# Substitutions in a minibinder against an allene oxide cyclase barrel-like domain

The binder covered a patch of β-strands and neighboring loops on an allene oxide cyclase barrel-like domain-containing protein from the Terrabacteria group. It was a helical, 67-residue minibinder whose first helix lay across those strands. All structures and binding changes described here are computational predictions, and none was observed experimentally.

Target sequence: MPSAVENPERQRSGQSTVVVVDYDRRVVSPADDSGISLVSTVLTEEFTGSLAGNGVADHVRVVRRDGTDTFTGIERFDGALDGRPGSFVLTAQGYTTARGVVHGRWEVVPGSATGELVGLRGHGVFTFIPECEDAGNAAANDVAERGAAADTLTYWYEAVD

Starting binder: DEADEELREALREHFRVYYALGPERLKRFRKLAKRMPPEDQAIYEEVKAEMREELGGDPALDAVLAQ

A model of the two together, with the target as the first chain:
Amino acid sequence: MPSAVENPERQRSGQSTVVVVDYDRRVVSPADDSGISLVSTVLTEEFTGSLAGNGVADHVRVVRRDGTDTFTGIERFDGALDGRPGSFVLTAQGYTTARGVVHGRWEVVPGSATGELVGLRGHGVFTFIPECEDAGNAAANDVAERGAAADTLTYWYEAVD
Amino acid sequence: DEADEELREALREHFRVYYALGPERLKRFRKLAKRMPPEDQAIYEEVKAEMREELGGDPALDAVLAQ
Repeated sequence: MPSAVENPERQRSGQSTVVVVDYDRRVVSPADDSGISLVSTVLTEEFTGSLAGNGVADHVRVVRRDGTDTFTGIERFDGALDGRPGSFVLTAQGYTTARGVVHGRWEVVPGSATGELVGLRGHGVFTFIPECEDAGNAAANDVAERGAAADTLTYWYEAVD
Repeated sequence: DEADEELREALREHFRVYYALGPERLKRFRKLAKRMPPEDQAIYEEVKAEMREELGGDPALDAVLAQ
């Protein structure tokens, strides 16, 4: 079978919104003279749309003095993709601007999919727009509904003989 | 500035995603946008006007964008 990787005619598109349900932030290394700190964030997410289900992500961040950052991370999704149930793992990278806007992209880890998603390949891009501090509900570690996140994805299934 | 352009691009993507997911999602995005800082809300309105030209063809969704 010829490889169909990145073949546009077999690719499907999807859109999802994402809500952060739980958020745990830990300083891995405090800032030194450079002003750069290293931060780990663990997020629990709810997906609605093409991806419908839950995700658990772990991101490590290089945080600059001005509050901007870059990050890389991993996430396991469990739920359904366009009605097909299963789970998969993704890797992600992105950055946070001075306004708190997040831009990122992710890719499915080949071989990680289960259930009806076996063979899943794909990648996505996401953005997060934070809301004003007047949301004022940072009680403990709860960050739910603190902004709006949008995800678009392109995916396909590898042929299995 | 560069931060403004990063916000504009994120807003464009949000409009595309929320429009594709239906009027309830788009109304939710409008509601969340009103909780943004005032300067960012001005940018939201500019992008909304731009996206009304790019998106369209569903009266229910277009009515939400008009508000």

Substitutions always refer to the binder, and each variant was built on and compared with the running best.

## 1. L32Q

L32Q, in helix 2, was predicted to stabilize the complex and became the running best. Leucine had rested against target A148, whereas glutamine lay against E131 and G147 and hydrogen-bonded to the I129 backbone. An amide probably suited this spot because it could pair with exposed backbone, although binder H14 and Y18 lost some contacts.

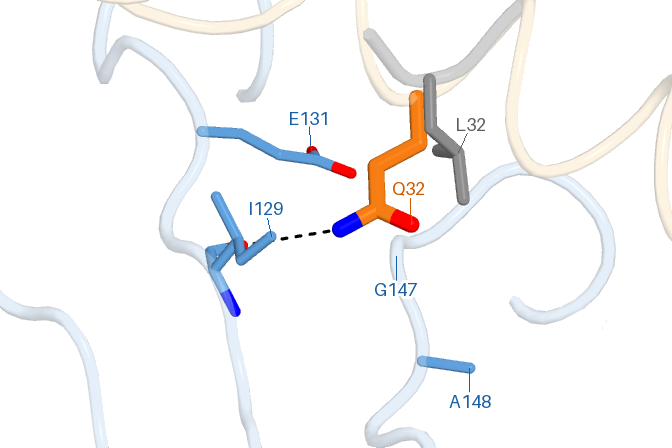
L32Q beside target I129, E131, G147 and A148, with the old side chain gray, the new one orange and the target's residues blue. In every panel, a dashed line is a polar contact in that particular model; the description keeps to bonds found in a majority of the models.

## 2. P37S

The loop substitution P37S was predicted to be advantageous and was kept. Serine only grazed target C132, where proline had packed, but binder L7 and E39 gained contact and a salt bridge, respectively, with target R99. A more flexible loop may have let the neighboring helices settle.

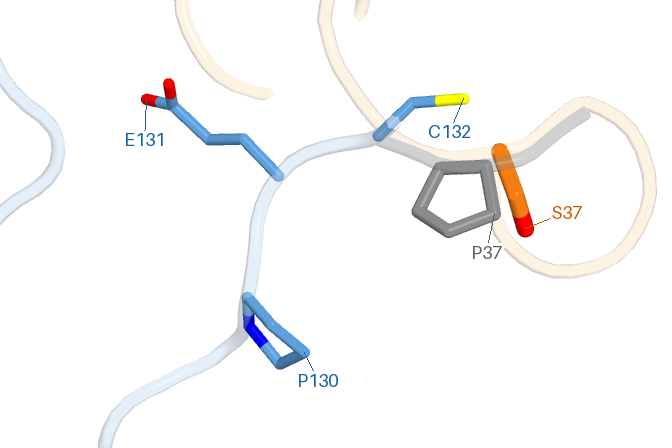
P37S near target P130, E131 and C132.

## 3. L7E + E13W + R25S + Q32Y

This combination was predicted to be severely damaging, and no reliable binding pose emerged. It put a charge where L7 had met target V101 and I129, and replaced side chains that had hydrogen-bonded to target T152, T48 and R146. No single substitution could be blamed.

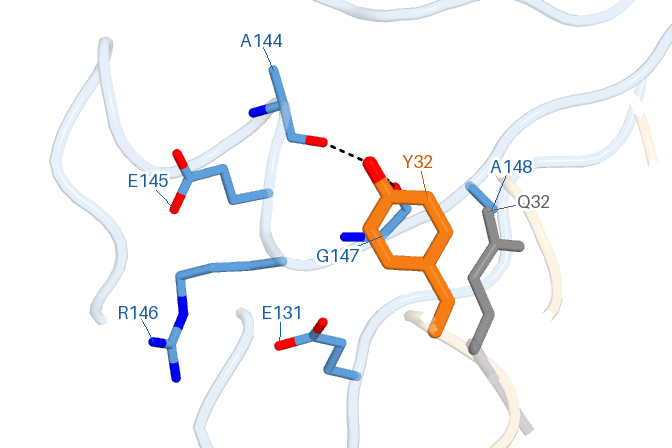
Q32Y with target E131 and A144 through A148.

## 4. E13Q + M36F

E13Q + M36F was predicted to destabilize the complex. In helix 1, Q13 kept the hydrogen bond to target T152 and added others to T127 and the V125 backbone. F36, in the loop, reached target P130 as well as I129. However, binder Q32 and R35 lost bonds to the backbone of target R146 and E145, which may have outweighed the gains.

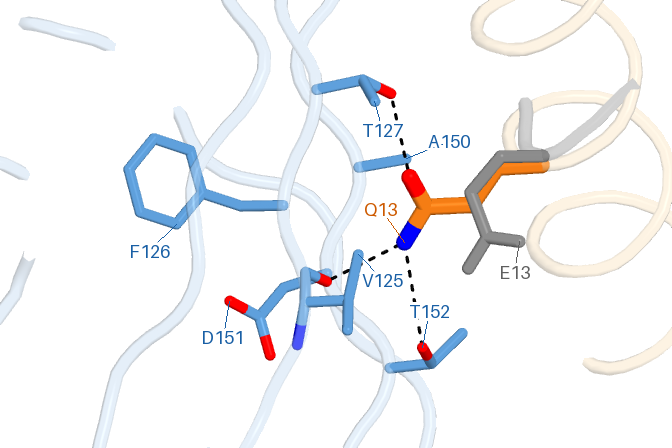
E13Q among target V125, F126, T127 and T152.

## 5. A3D

On its own, A3D was predicted to be damaging. Near the start of helix 1, aspartate formed a salt bridge with target R99, which alanine had only brushed. But binder L7 lost its hold on target V101 and I129, so the charge pair may have come at the cost of hydrophobic packing.

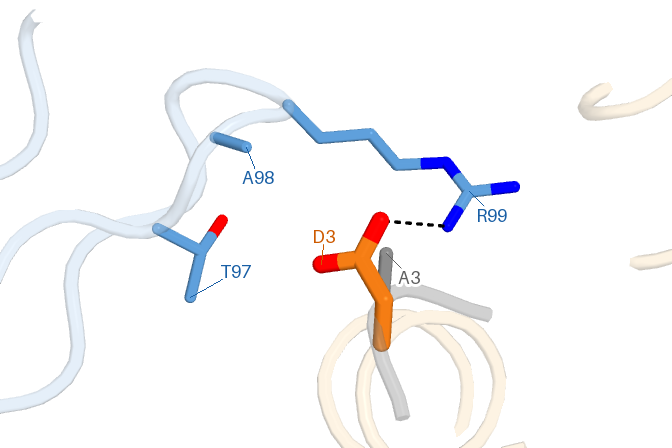
A3D beside target T97, A98 and R99.

## 6. L7N + H14Y + L21A + R35I

These four substitutions were predicted to destabilize the complex greatly, leaving no credible pose. L7 and L21 had supplied packing at either end of helix 1, H14 had hydrogen-bonded to target T127 and A148, and R35 had paired with target E131. Their separate costs remained unknown.

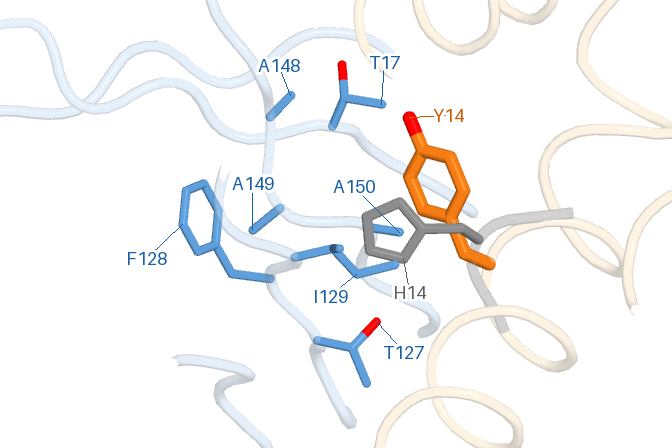
H14Y near target T127, I129 and A148, with the variant superimposed on the earlier design's pose.

## 7. D40S

D40S, in helix 3, was predicted to be damaging. It traded a salt bridge with target R99 for a hydrogen bond to target E133, while binder Q32, R35 and M36 each lost a contact. The acid had probably helped hold this part of the binder in place.

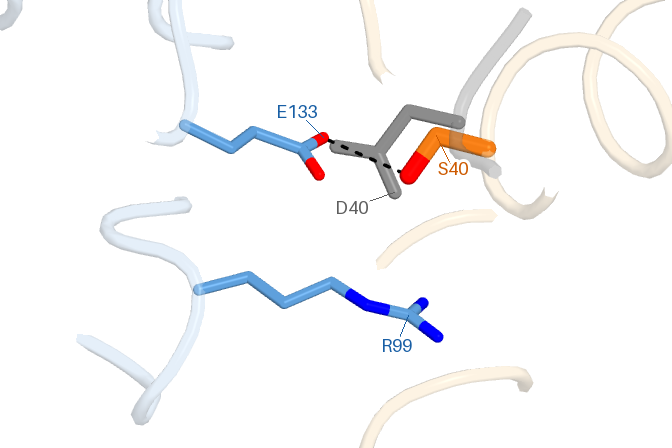
D40S with target R99 and E133.

## 8. A3D + D4A + A10S + M36F

Together, these substitutions were predicted to stabilize the complex, and all four were carried forward. D3 took over the salt bridge to target R99 from D4 and bonded to the A98 backbone. S10 retained alanine's packing and hydrogen-bonded to target T127, while binder H14 lost its bond to that residue. F36 touched target I129 and E131.

A3D and M36F had both appeared in unfavorable variants, so context mattered. Removing D4 may have relieved crowding between adjacent acids, but no variant isolated that effect.

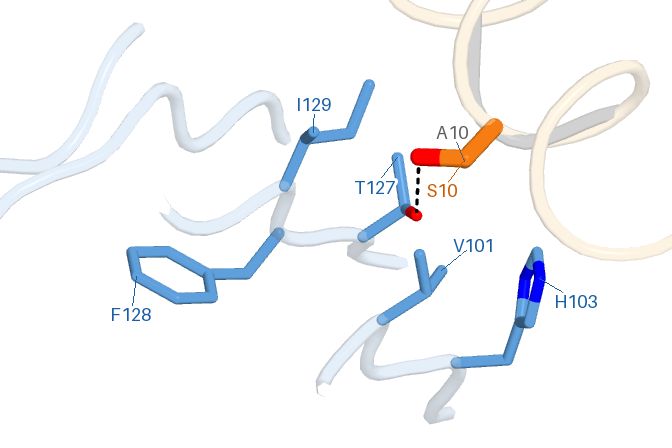
A10S near target V101, H103, T127 and I129.

## 9. D3N

Replacing D3 with asparagine was predicted to be damaging. The similarly sized amide kept the hydrogen bond to the target's A98 backbone but lost both the salt bridge and the packing with R99. In this background, the negative charge appeared to matter.

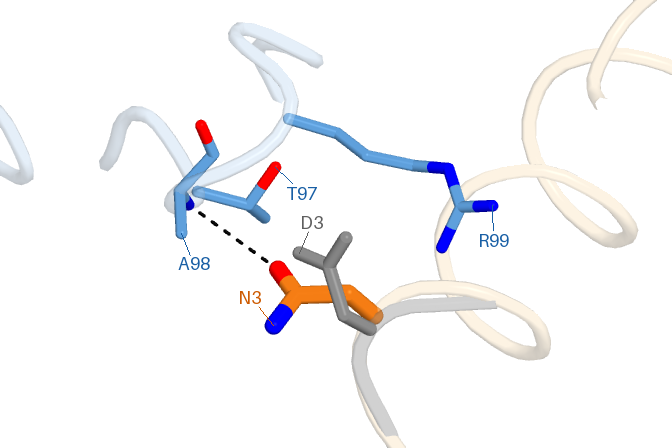
D3N beside target T97, A98 and R99.

## 10. R25A + F36L

R25A + F36L was predicted to be tolerated, and the running best stayed unchanged. Alanine gave up helix 2's hydrogen bond to target T48, and leucine only skimmed target I129 and P130. Neither that bond nor the aromatic ring seemed essential.

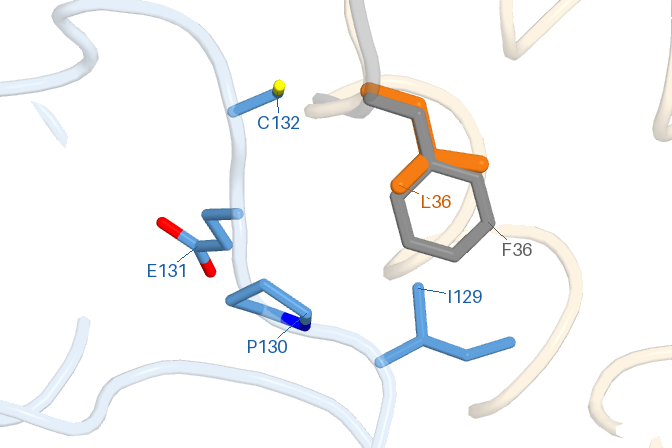
F36L along target I129 through C132.

## 11. H14F + L21N + R35Y + S37F

This set was predicted to be highly damaging, with no dependable pose. Phenylalanine could not reproduce H14's hydrogen bond to the target's A148 backbone, and tyrosine lacked R35's charge for target E131. L21's packing on target Q15 and S16 and the small loop residue S37 were also altered, so the cause was unresolved.

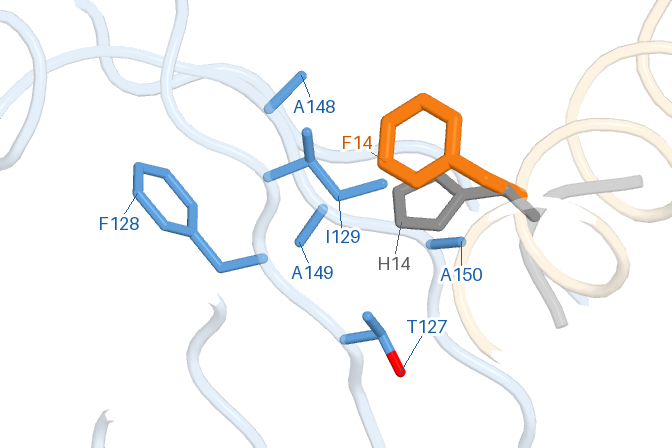
H14F among target T127, I129, A148 and A150.

## 12. V17G

V17G alone was predicted to destabilize the complex severely, and the binder could no longer be placed confidently. Valine had packed against target Q15 and A150. Glycine removed that side chain and probably also weakened helix 1 through its backbone flexibility.

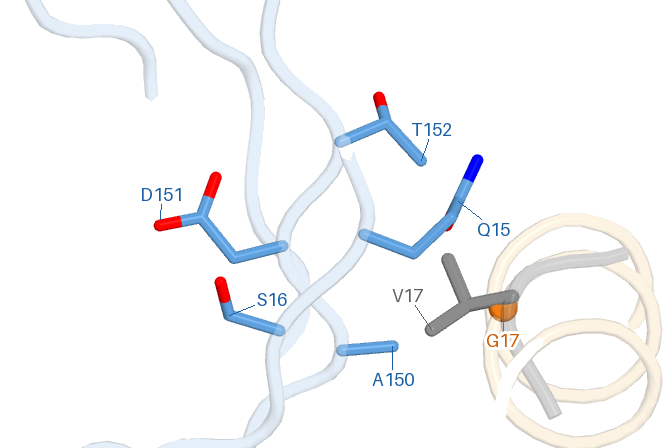
V17G near target Q15, S16 and A150.

## 13. E6Q + F36N + E39S + I43W

A large destabilization was predicted for this variant, which also lacked a trustworthy pose. E6 had hydrogen-bonded to target Y95 and H103, F36 had covered I129, and E39 had paired with R99. Losing two acids and a hydrophobic contact while enlarging I43 in helix 3 left several possible explanations.

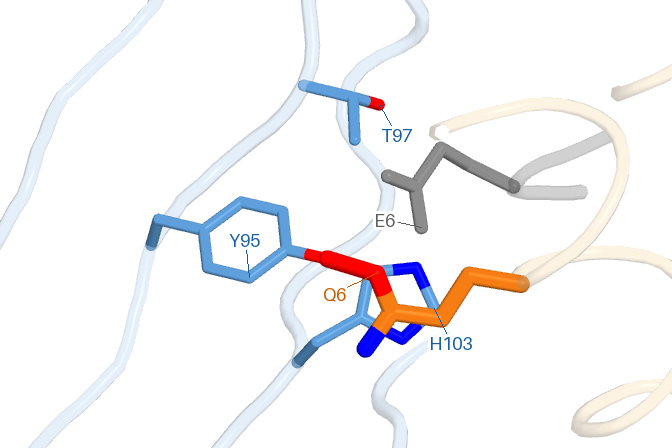
E6Q facing target Y95, T97 and H103.

## 14. A4W + A20S

A4W + A20S was predicted to be tolerated but was not retained. Serine touched target Q15 as alanine had. Tryptophan packed against target R99, while binder D3 lost its salt bridge and L7 its contact there, so gains and losses may have cancelled.

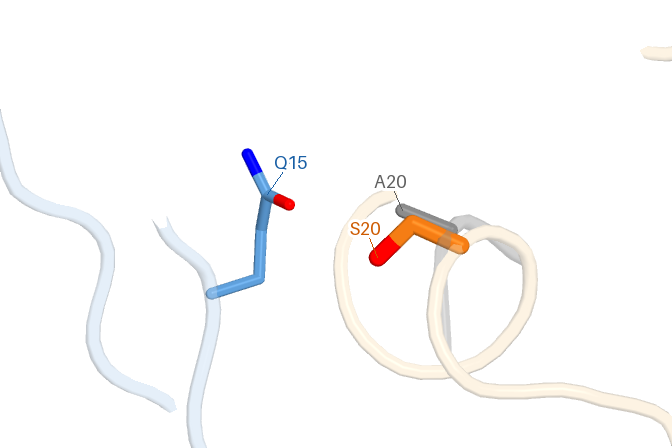
A20S beside target Q15.

## 15. R25S + K48R

R25S + K48R was predicted to be advantageous and became the running best. Serine dropped the hydrogen bond to target T48, and binder position 48, in helix 3, had no lasting target contact before or after. Binder S37 gained packing on target C132, but the contacts did not clearly explain the benefit.

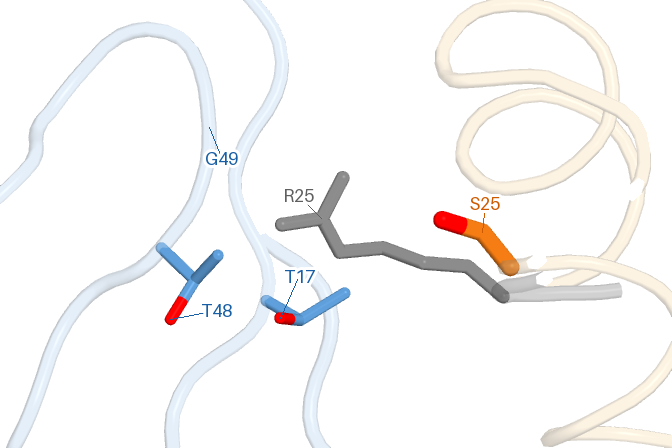
R25S near target T17, T48 and G49.

## 16. S10V + V17I + P23V + Q32M

This combination was predicted to be strongly damaging. V10 kept its packing but lost the hydrogen bond to target T127, and M32 lost those to target E131 and G147. I17 additionally reached target T152, while position 23 stayed off the interface. Binder D3 also lost contacts with target T97, A98 and R99. Greater hydrophobicity apparently did not repay the lost polar interactions.

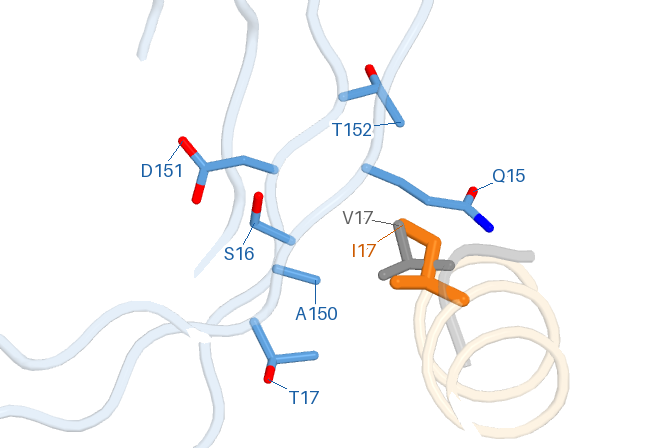
V17I among target Q15, A150 and T152.

## What the predictions favor

The best design was variant 15, carrying A3D + D4A + A10S + R25S + L32Q + M36F + P37S + K48R. It was predicted to form a far more stable complex than the starting binder, with a confidently modelled interface.

Final binder: DEDAEELRESLREHFRVYYALGPESLKRFRKQAKRFSPEDQAIYEEVRAEMREELGGDPALDAVLAQ

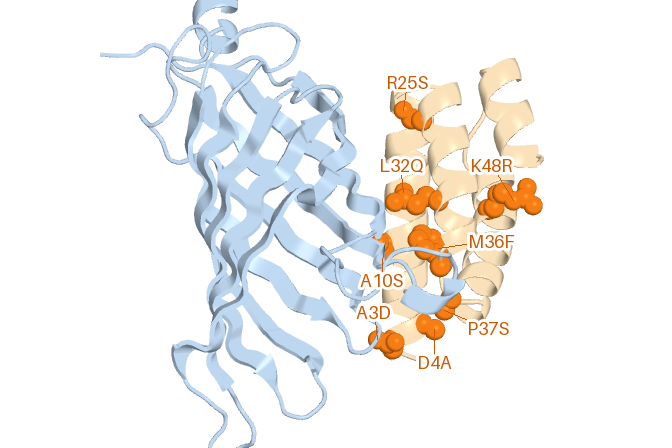
The whole final complex, with the target pale blue, the binder pale orange and side chains that differ from the start as orange spheres.

The predictions favored a first helix combining hydrophobic packing with well-placed polar groups. Binder L7 and L11 covered target I129, while V17 and L21 lay against target Q15 and its surroundings. Binder E6 hydrogen-bonded to target Y95 and H103, S10 to T127, E13 to T152, and H14 to the A148 backbone. Of these positions, only 17 was changed alone, so most of this evidence came from contacts and grouped substitutions.

Around that helix, the predictions favored acids at binder positions 3, 39 and 40 facing target R99, with the acid at 3 helping only in context. They also favored glutamine at 32 and serine at 37, with R35 paired to target E131. Positions 4, 20, 25 and 36 appeared more permissive. The changes to avoid were glycine at 17, neutralizing D3 or D40, and replacing several hydrogen-bonding side chains with hydrophobic ones at once.